Scientist: The target is a heterokaryon incompatibility domain-containing protein from leotiomyceta: MSFKYDTLDPNQRQIRLLSIHRSIVGRGPIHCSLHTVSLDDSPEFEAISYVWGTEDATEHIFLDGNAFYVKPNVAKALYQLRRKSRRRIVWVDTICINQCDIDERNTQVPLMATIYTTAD

The starting minibinder is: RAFAAVVPIAGPPVVVVDREGPYRVMVYQRNPPPPAGAVLSRDPRVRVELADDQRVDVVFDVDADGRRVATVEYFDARGRLVERRTAREPQ

Colleague: Every structure and binding outcome here is a computational prediction, not a measurement.

Scientist: Does the binder gain or lose affinity with A4H, Q29H and P34A?

Colleague: It is predicted to lose a great deal. The parent's A4 rests against target A113, and its Q29 backbone hydrogen-bonds to target R105. The variant has no reliable pose. Histidine may crowd the helix at A113, but three replacements share the blame.

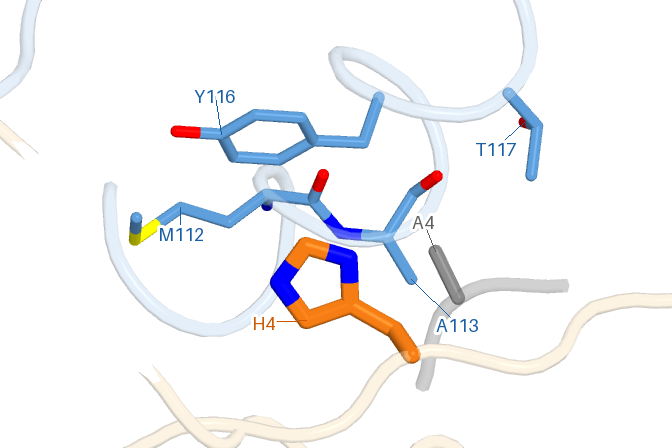
A4H overlaid on the parent's pose near target A113 and Y116, with the old side chain gray, the new orange and target residues blue. Each close-up shows one of several predicted models, with close polar atoms joined by dashes; a bond that most other predictions lack is treated as absent in the text.

Scientist: Should I prioritize A4L, V6I and R30S?

Colleague: No, predicted binding falls sharply, with no dependable pose. The parent's A4 and V6 meet target A113, V109 and P110, where larger side chains may not fit.

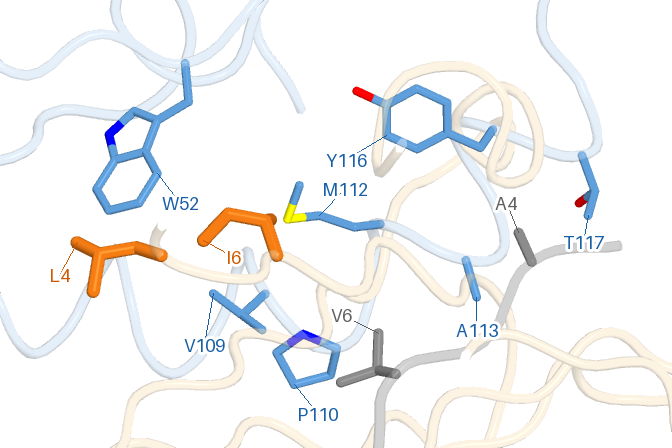
V6I and A4L overlaid on the parent's pose near target V109, P110 and A113.

Scientist: Evaluate P13Y with Y28W: better, worse or equivalent?

Colleague: Worse, as modelled. Binder Y13 adds target P110 to its V109 contact. W28 touches more of the target, including W52 and I97, but gives up tyrosine's hydrogen bond to D93, which may outweigh the extra packing here.

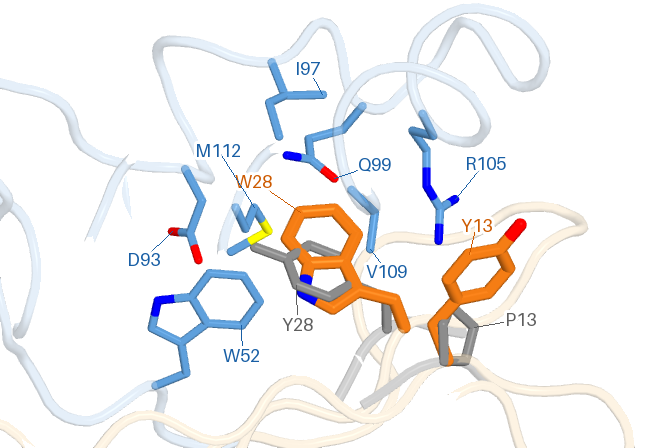
Y28W and P13Y, with target W52, D93, V109 and M112.

Scientist: What happens to binding with P12L, P32N and P35R?

Colleague: It likely goes up, making this the new parent. None of these prolines held the target steadily. Now binder N32 hydrogen-bonds to target R105 and R35 lies against target W52, while L12 stays unengaged. Binder N31 and P34 also engage R105, so a better anchored loop may explain the gain.

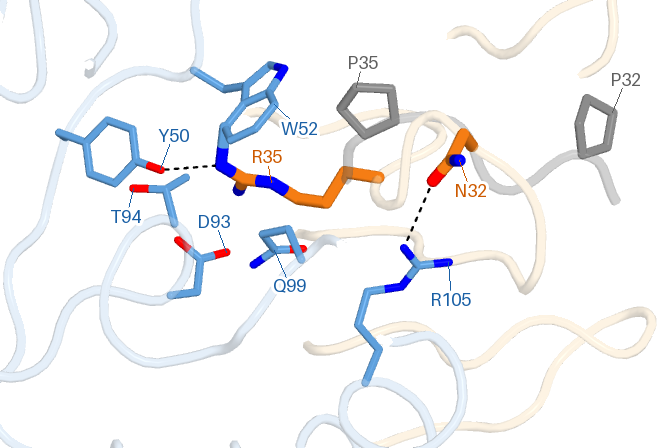
P35R and P32N near target W52 and R105, with the old binder overlaid on the new pose.

Scientist: Would A4Q, V17T and Q29A disrupt binding?

Colleague: Yes, severely, in the prediction; no convincing pose emerges. The parent's A4 and V17 make nonpolar contacts with target A113 and Y116, which polar replacements may suit poorly.

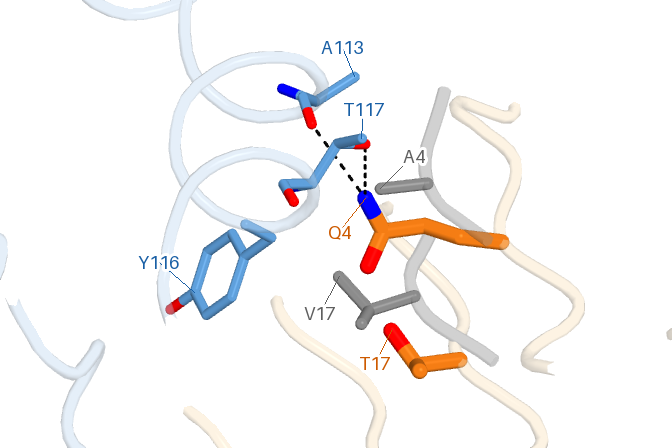
A4Q and V17T near target A113, Y116 and T117.

Scientist: Is affinity gained or lost with F3L and A4S?

Colleague: Much is lost computationally, along with any trustworthy pose. Binder F3 only grazed target T117, so I suspect that even serine fits poorly against target A113, though F3 could matter for folding.

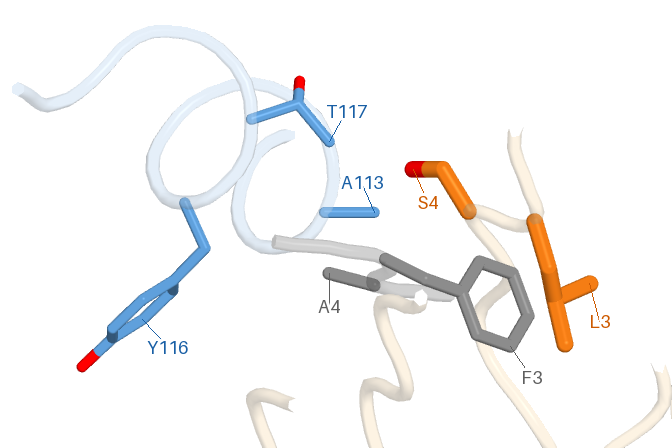
A4S and F3L beside target A113 and T117.

Scientist: Are A2K, A4L and R24F worth prioritizing?

Colleague: No, expected binding drops steeply, and the pose is uncertain. Besides enlarging binder position 4, this removes the side chain that hydrogen-bonds to target S49, a bond phenylalanine cannot make.

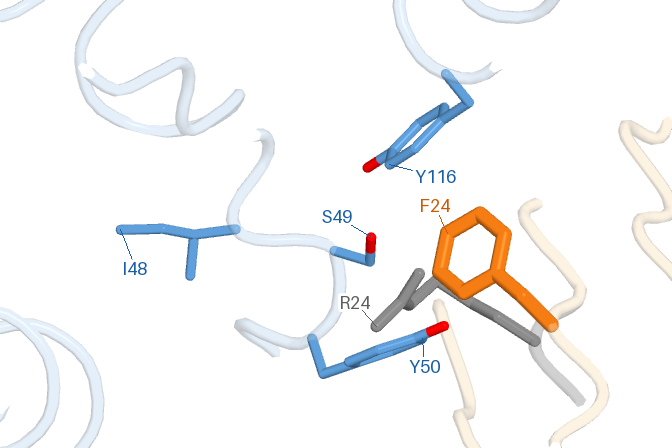
R24F near target S49, Y50 and Y116.

Scientist: How do you rate V17L with R35D?

Colleague: A worse binder, by prediction. Binder L17 still contacts target Y116, but D35 loses arginine's hold on target W52. A short, negative side chain probably suits that aromatic face, near acidic target D93, less well.

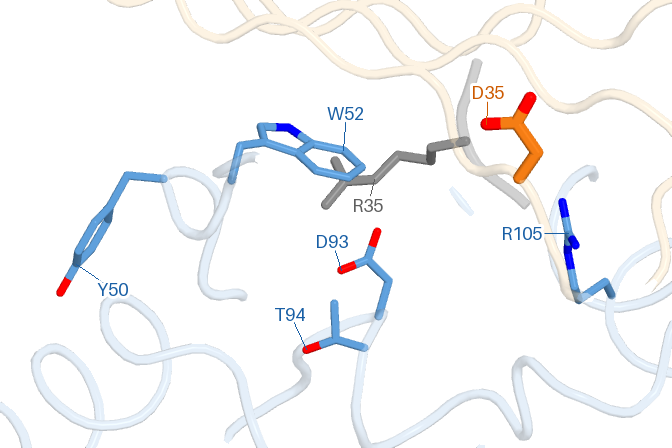
R35D with target W52 and D93.

Scientist: What do F3Y, A4F and R30D do to binding?

Colleague: It likely plummets, leaving no credible pose. A bulky ring replaces the methyl group facing target A113. Binder R30, whose backbone bonded to target R105, also reverses charge, so the cause is unresolved.

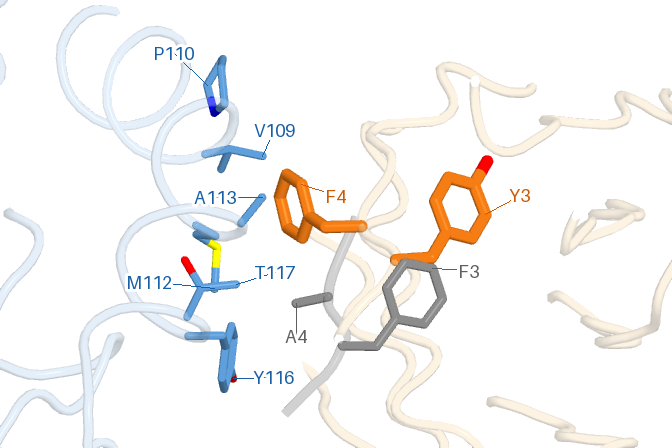
A4F and F3Y near target A113, Y116 and T117.

Scientist: Would R24K, Q29A and R30N disturb binding?

Colleague: No, predicted binding is about the same, and the parent stays. Binder K24 trades the hydrogen bond with target S49 for bonds to Y116 and the Y50 backbone. A29 and N30 no longer hold target R105, apparently at little net cost.

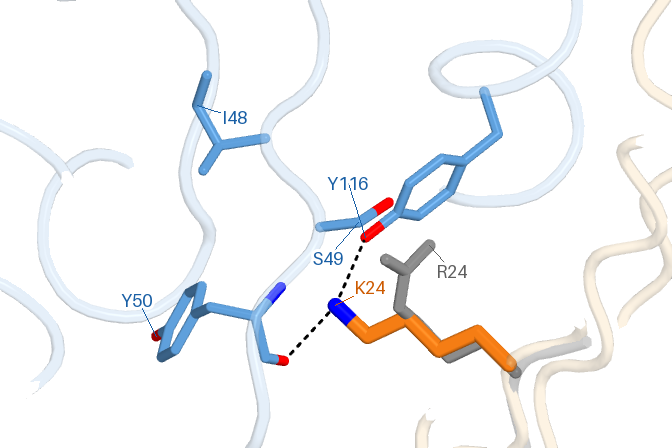
R24K with target S49, Y50 and Y116.

Scientist: Do A4G, V6A and P34L gain or lose affinity?

Colleague: They lose it in the model, and the pose shifts. Binder G4 and A6 only brush the target helix around P110 and A113, although L34 adds target I97. Shrinking those two side chains probably loosens the fit.

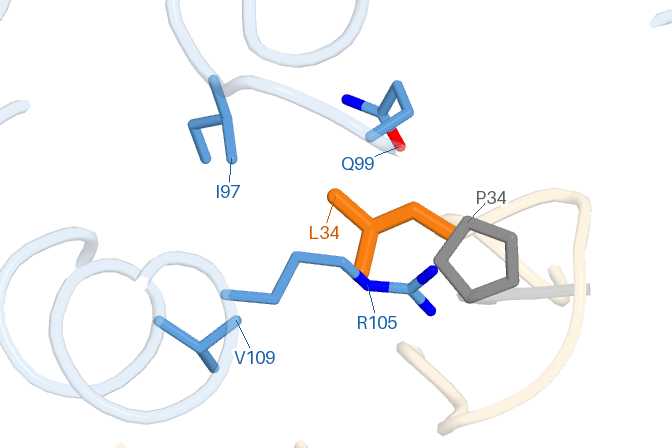
P34L with target I97, Q99 and R105.

Scientist: Should A4L, R35F and L40W be a priority?

Colleague: No, computed binding is far weaker, with no settled pose. The parent's R35 lay on target W52, and L40 skimmed target Y50 and V51. Their replacements are hard to judge, since every variant enlarging A4 has lost its pose.

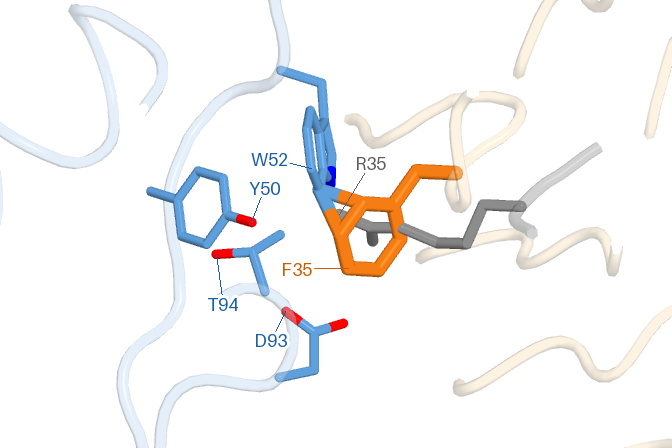
R35F near target Y50, W52 and D93.

Scientist: Evaluate P13Y and Y28W on the current parent.

Colleague: Better, as predicted, and both carry forward. Binder Y13 extends from target V109 to N106 and P110. W28 again gives up the hydrogen bond, but packs against target D93, Q99, V109 and M112. This pair hurt before L12, N32 and R35 arrived, so its value seems to depend on them, perhaps through the anchored loop.

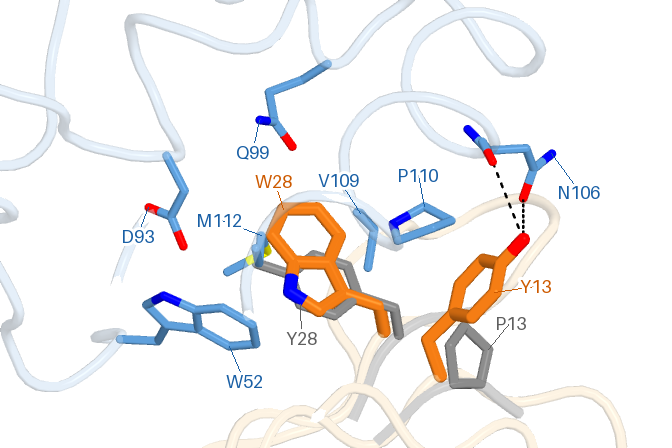
Y28W and P13Y with target D93, Q99, N106, V109, P110 and M112.

Scientist: What happens with V6L, P34L and R35N?

Colleague: Binding likely falls a long way. Binder V6 touched target P110, M112 and A113; leucine keeps only P110. L34 and N35 retain their partners, but the loop loses backbone bonds from R30 and N31 to target N106 and R105, gaining one from P33. Both regions may be seated less well.

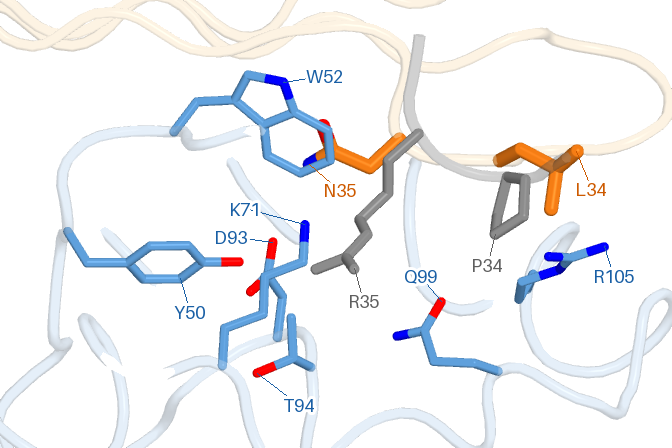
R35N and P34L with target W52, K71 and R105.

Scientist: Would N32A with G37R disrupt binding?

Colleague: Yes, modelled binding weakens. Binder A32 bonds to target R105 through its backbone but loses asparagine's contact with target I102. R37 finds no steady partner, N31 loses its bond to R105, and R35 leaves target W52, suggesting a disturbed loop.

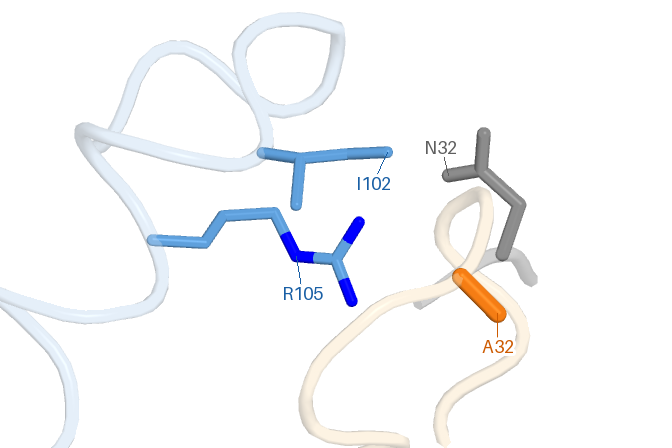
N32A beside target I102 and R105.

Scientist: Does affinity rise or fall with V15F, W28M and N31W?

Colleague: It falls heavily in the prediction. Binder M28 loses target D93 and Q99, while W31 keeps the backbone bond to target R105. F15 reaches target Y116, but binder V17 and M26 lose it, as though the ring displaces its neighbors.

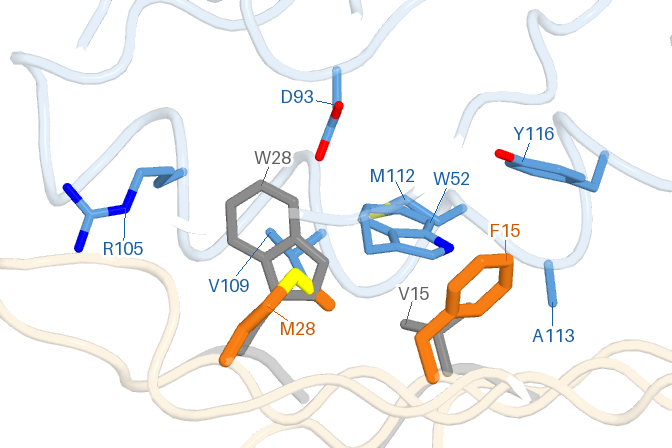
W28M and V15F with target D93, V109, M112 and Y116.

Scientist: Should I prioritize E20D, P22R and R24H?

Colleague: Yes, predicted binding rises, and this becomes the parent. Binder H24 keeps arginine's interactions with target S49 and adds a hydrogen bond to the Y50 backbone. Binder R19 also bonds to the target Y116 backbone. Histidine is the plausible contributor, though D20 and R22, without steady contacts, could act indirectly.

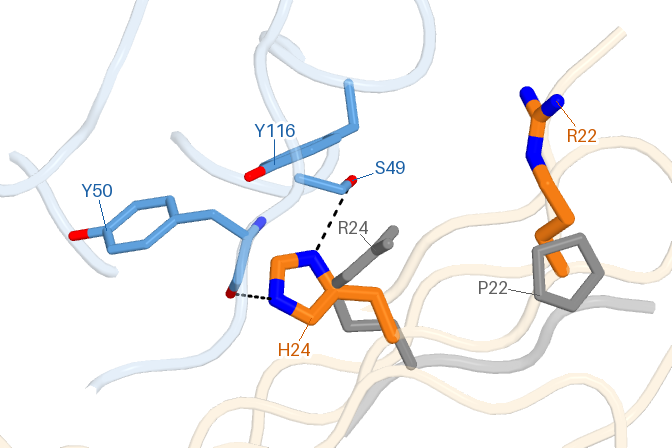
R24H and P22R, with target S49, Y50 and Y116.

Scientist: Are F3L, W28F and Q29K better, worse or equivalent?

Colleague: Far worse, as computed. Binder F28 keeps target W52, V109 and M112 but loses D93 and Q99, suggesting that tryptophan's larger ring matters. L3 and K29 also lose faint contacts with target T117 and R105.

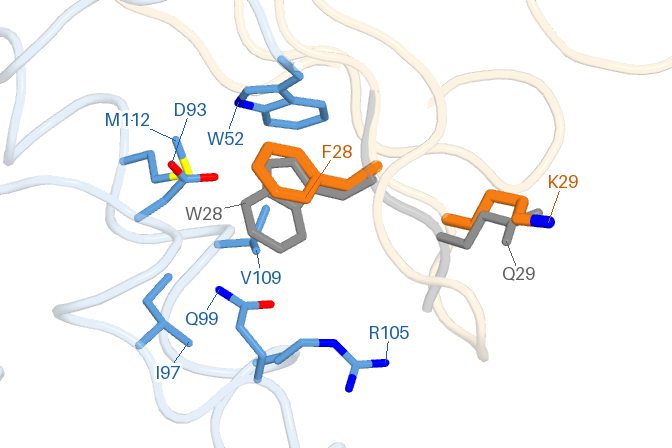
W28F and Q29K with target W52, D93, Q99 and R105.

Scientist: What becomes of binding with A2L, V15I and P34R?

Colleague: It likely declines sharply. Binder L2 packs more fully against target Y116 and T117, and I15 keeps target M112. But R34 has little of proline's contact with target R105. Although binder P33 moves in, R19 and R30 lose hydrogen bonds and W28 loses target Q99. Replacing the rigid proline may reshape the loop.

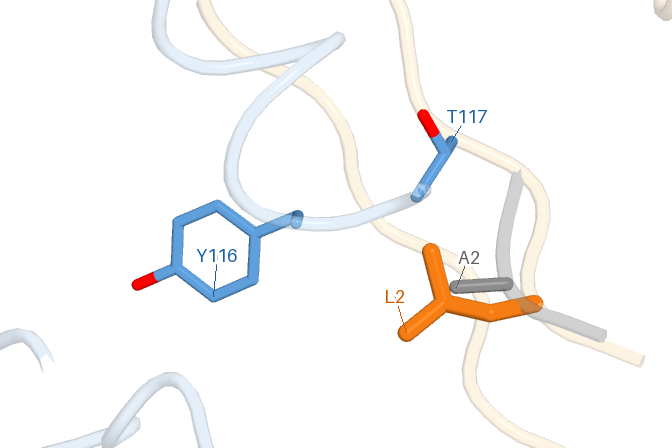
A2L beside target Y116 and T117.

Scientist: Which design is best overall?

Colleague: The one carrying P12L, P13Y, E20D, P22R, R24H, Y28W, P32N and P35R, predicted to bind far better than the start, with a confident interface: RAFAAVVPIAGLYVVVVDRDGRYHVMVWQRNNPPRAGAVLSRDPRVRVELADDQRVDVVFDVDADGRRVATVEYFDARGRLVERRTAREPQ

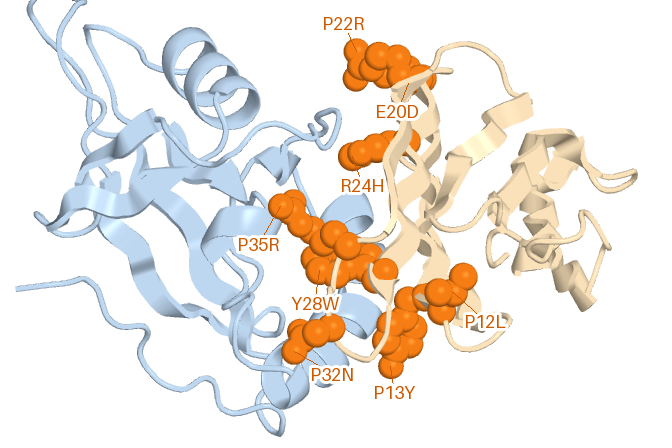
The final complex, target pale blue and binder pale orange, with side chains that differ from the start as orange spheres.

Scientist: What does this target want from a binder?

Colleague: The predictions favor compact nonpolar side chains, binder A4, V6, V15 and V17, along the target helix from P110 to Y116, with M26 alongside. They favor a hydrogen-bonding residue at 24, preferably histidine, for target S49 and Y50.

In the loop, they favor N32 and P34 against target R105, and R35, which in the final model lies on target W52 and forms a salt bridge with D93. With that loop present, large aromatics suit binder 13 and 28: tyrosine over target V109 and P110, and tryptophan spanning W52, D93, Q99, V109 and M112.

They argue against replacing A4 or P34, enlarging V6 or V15, shrinking W28, or putting an acid at 35. Every replacement came with others, so each of these preferences is an inference.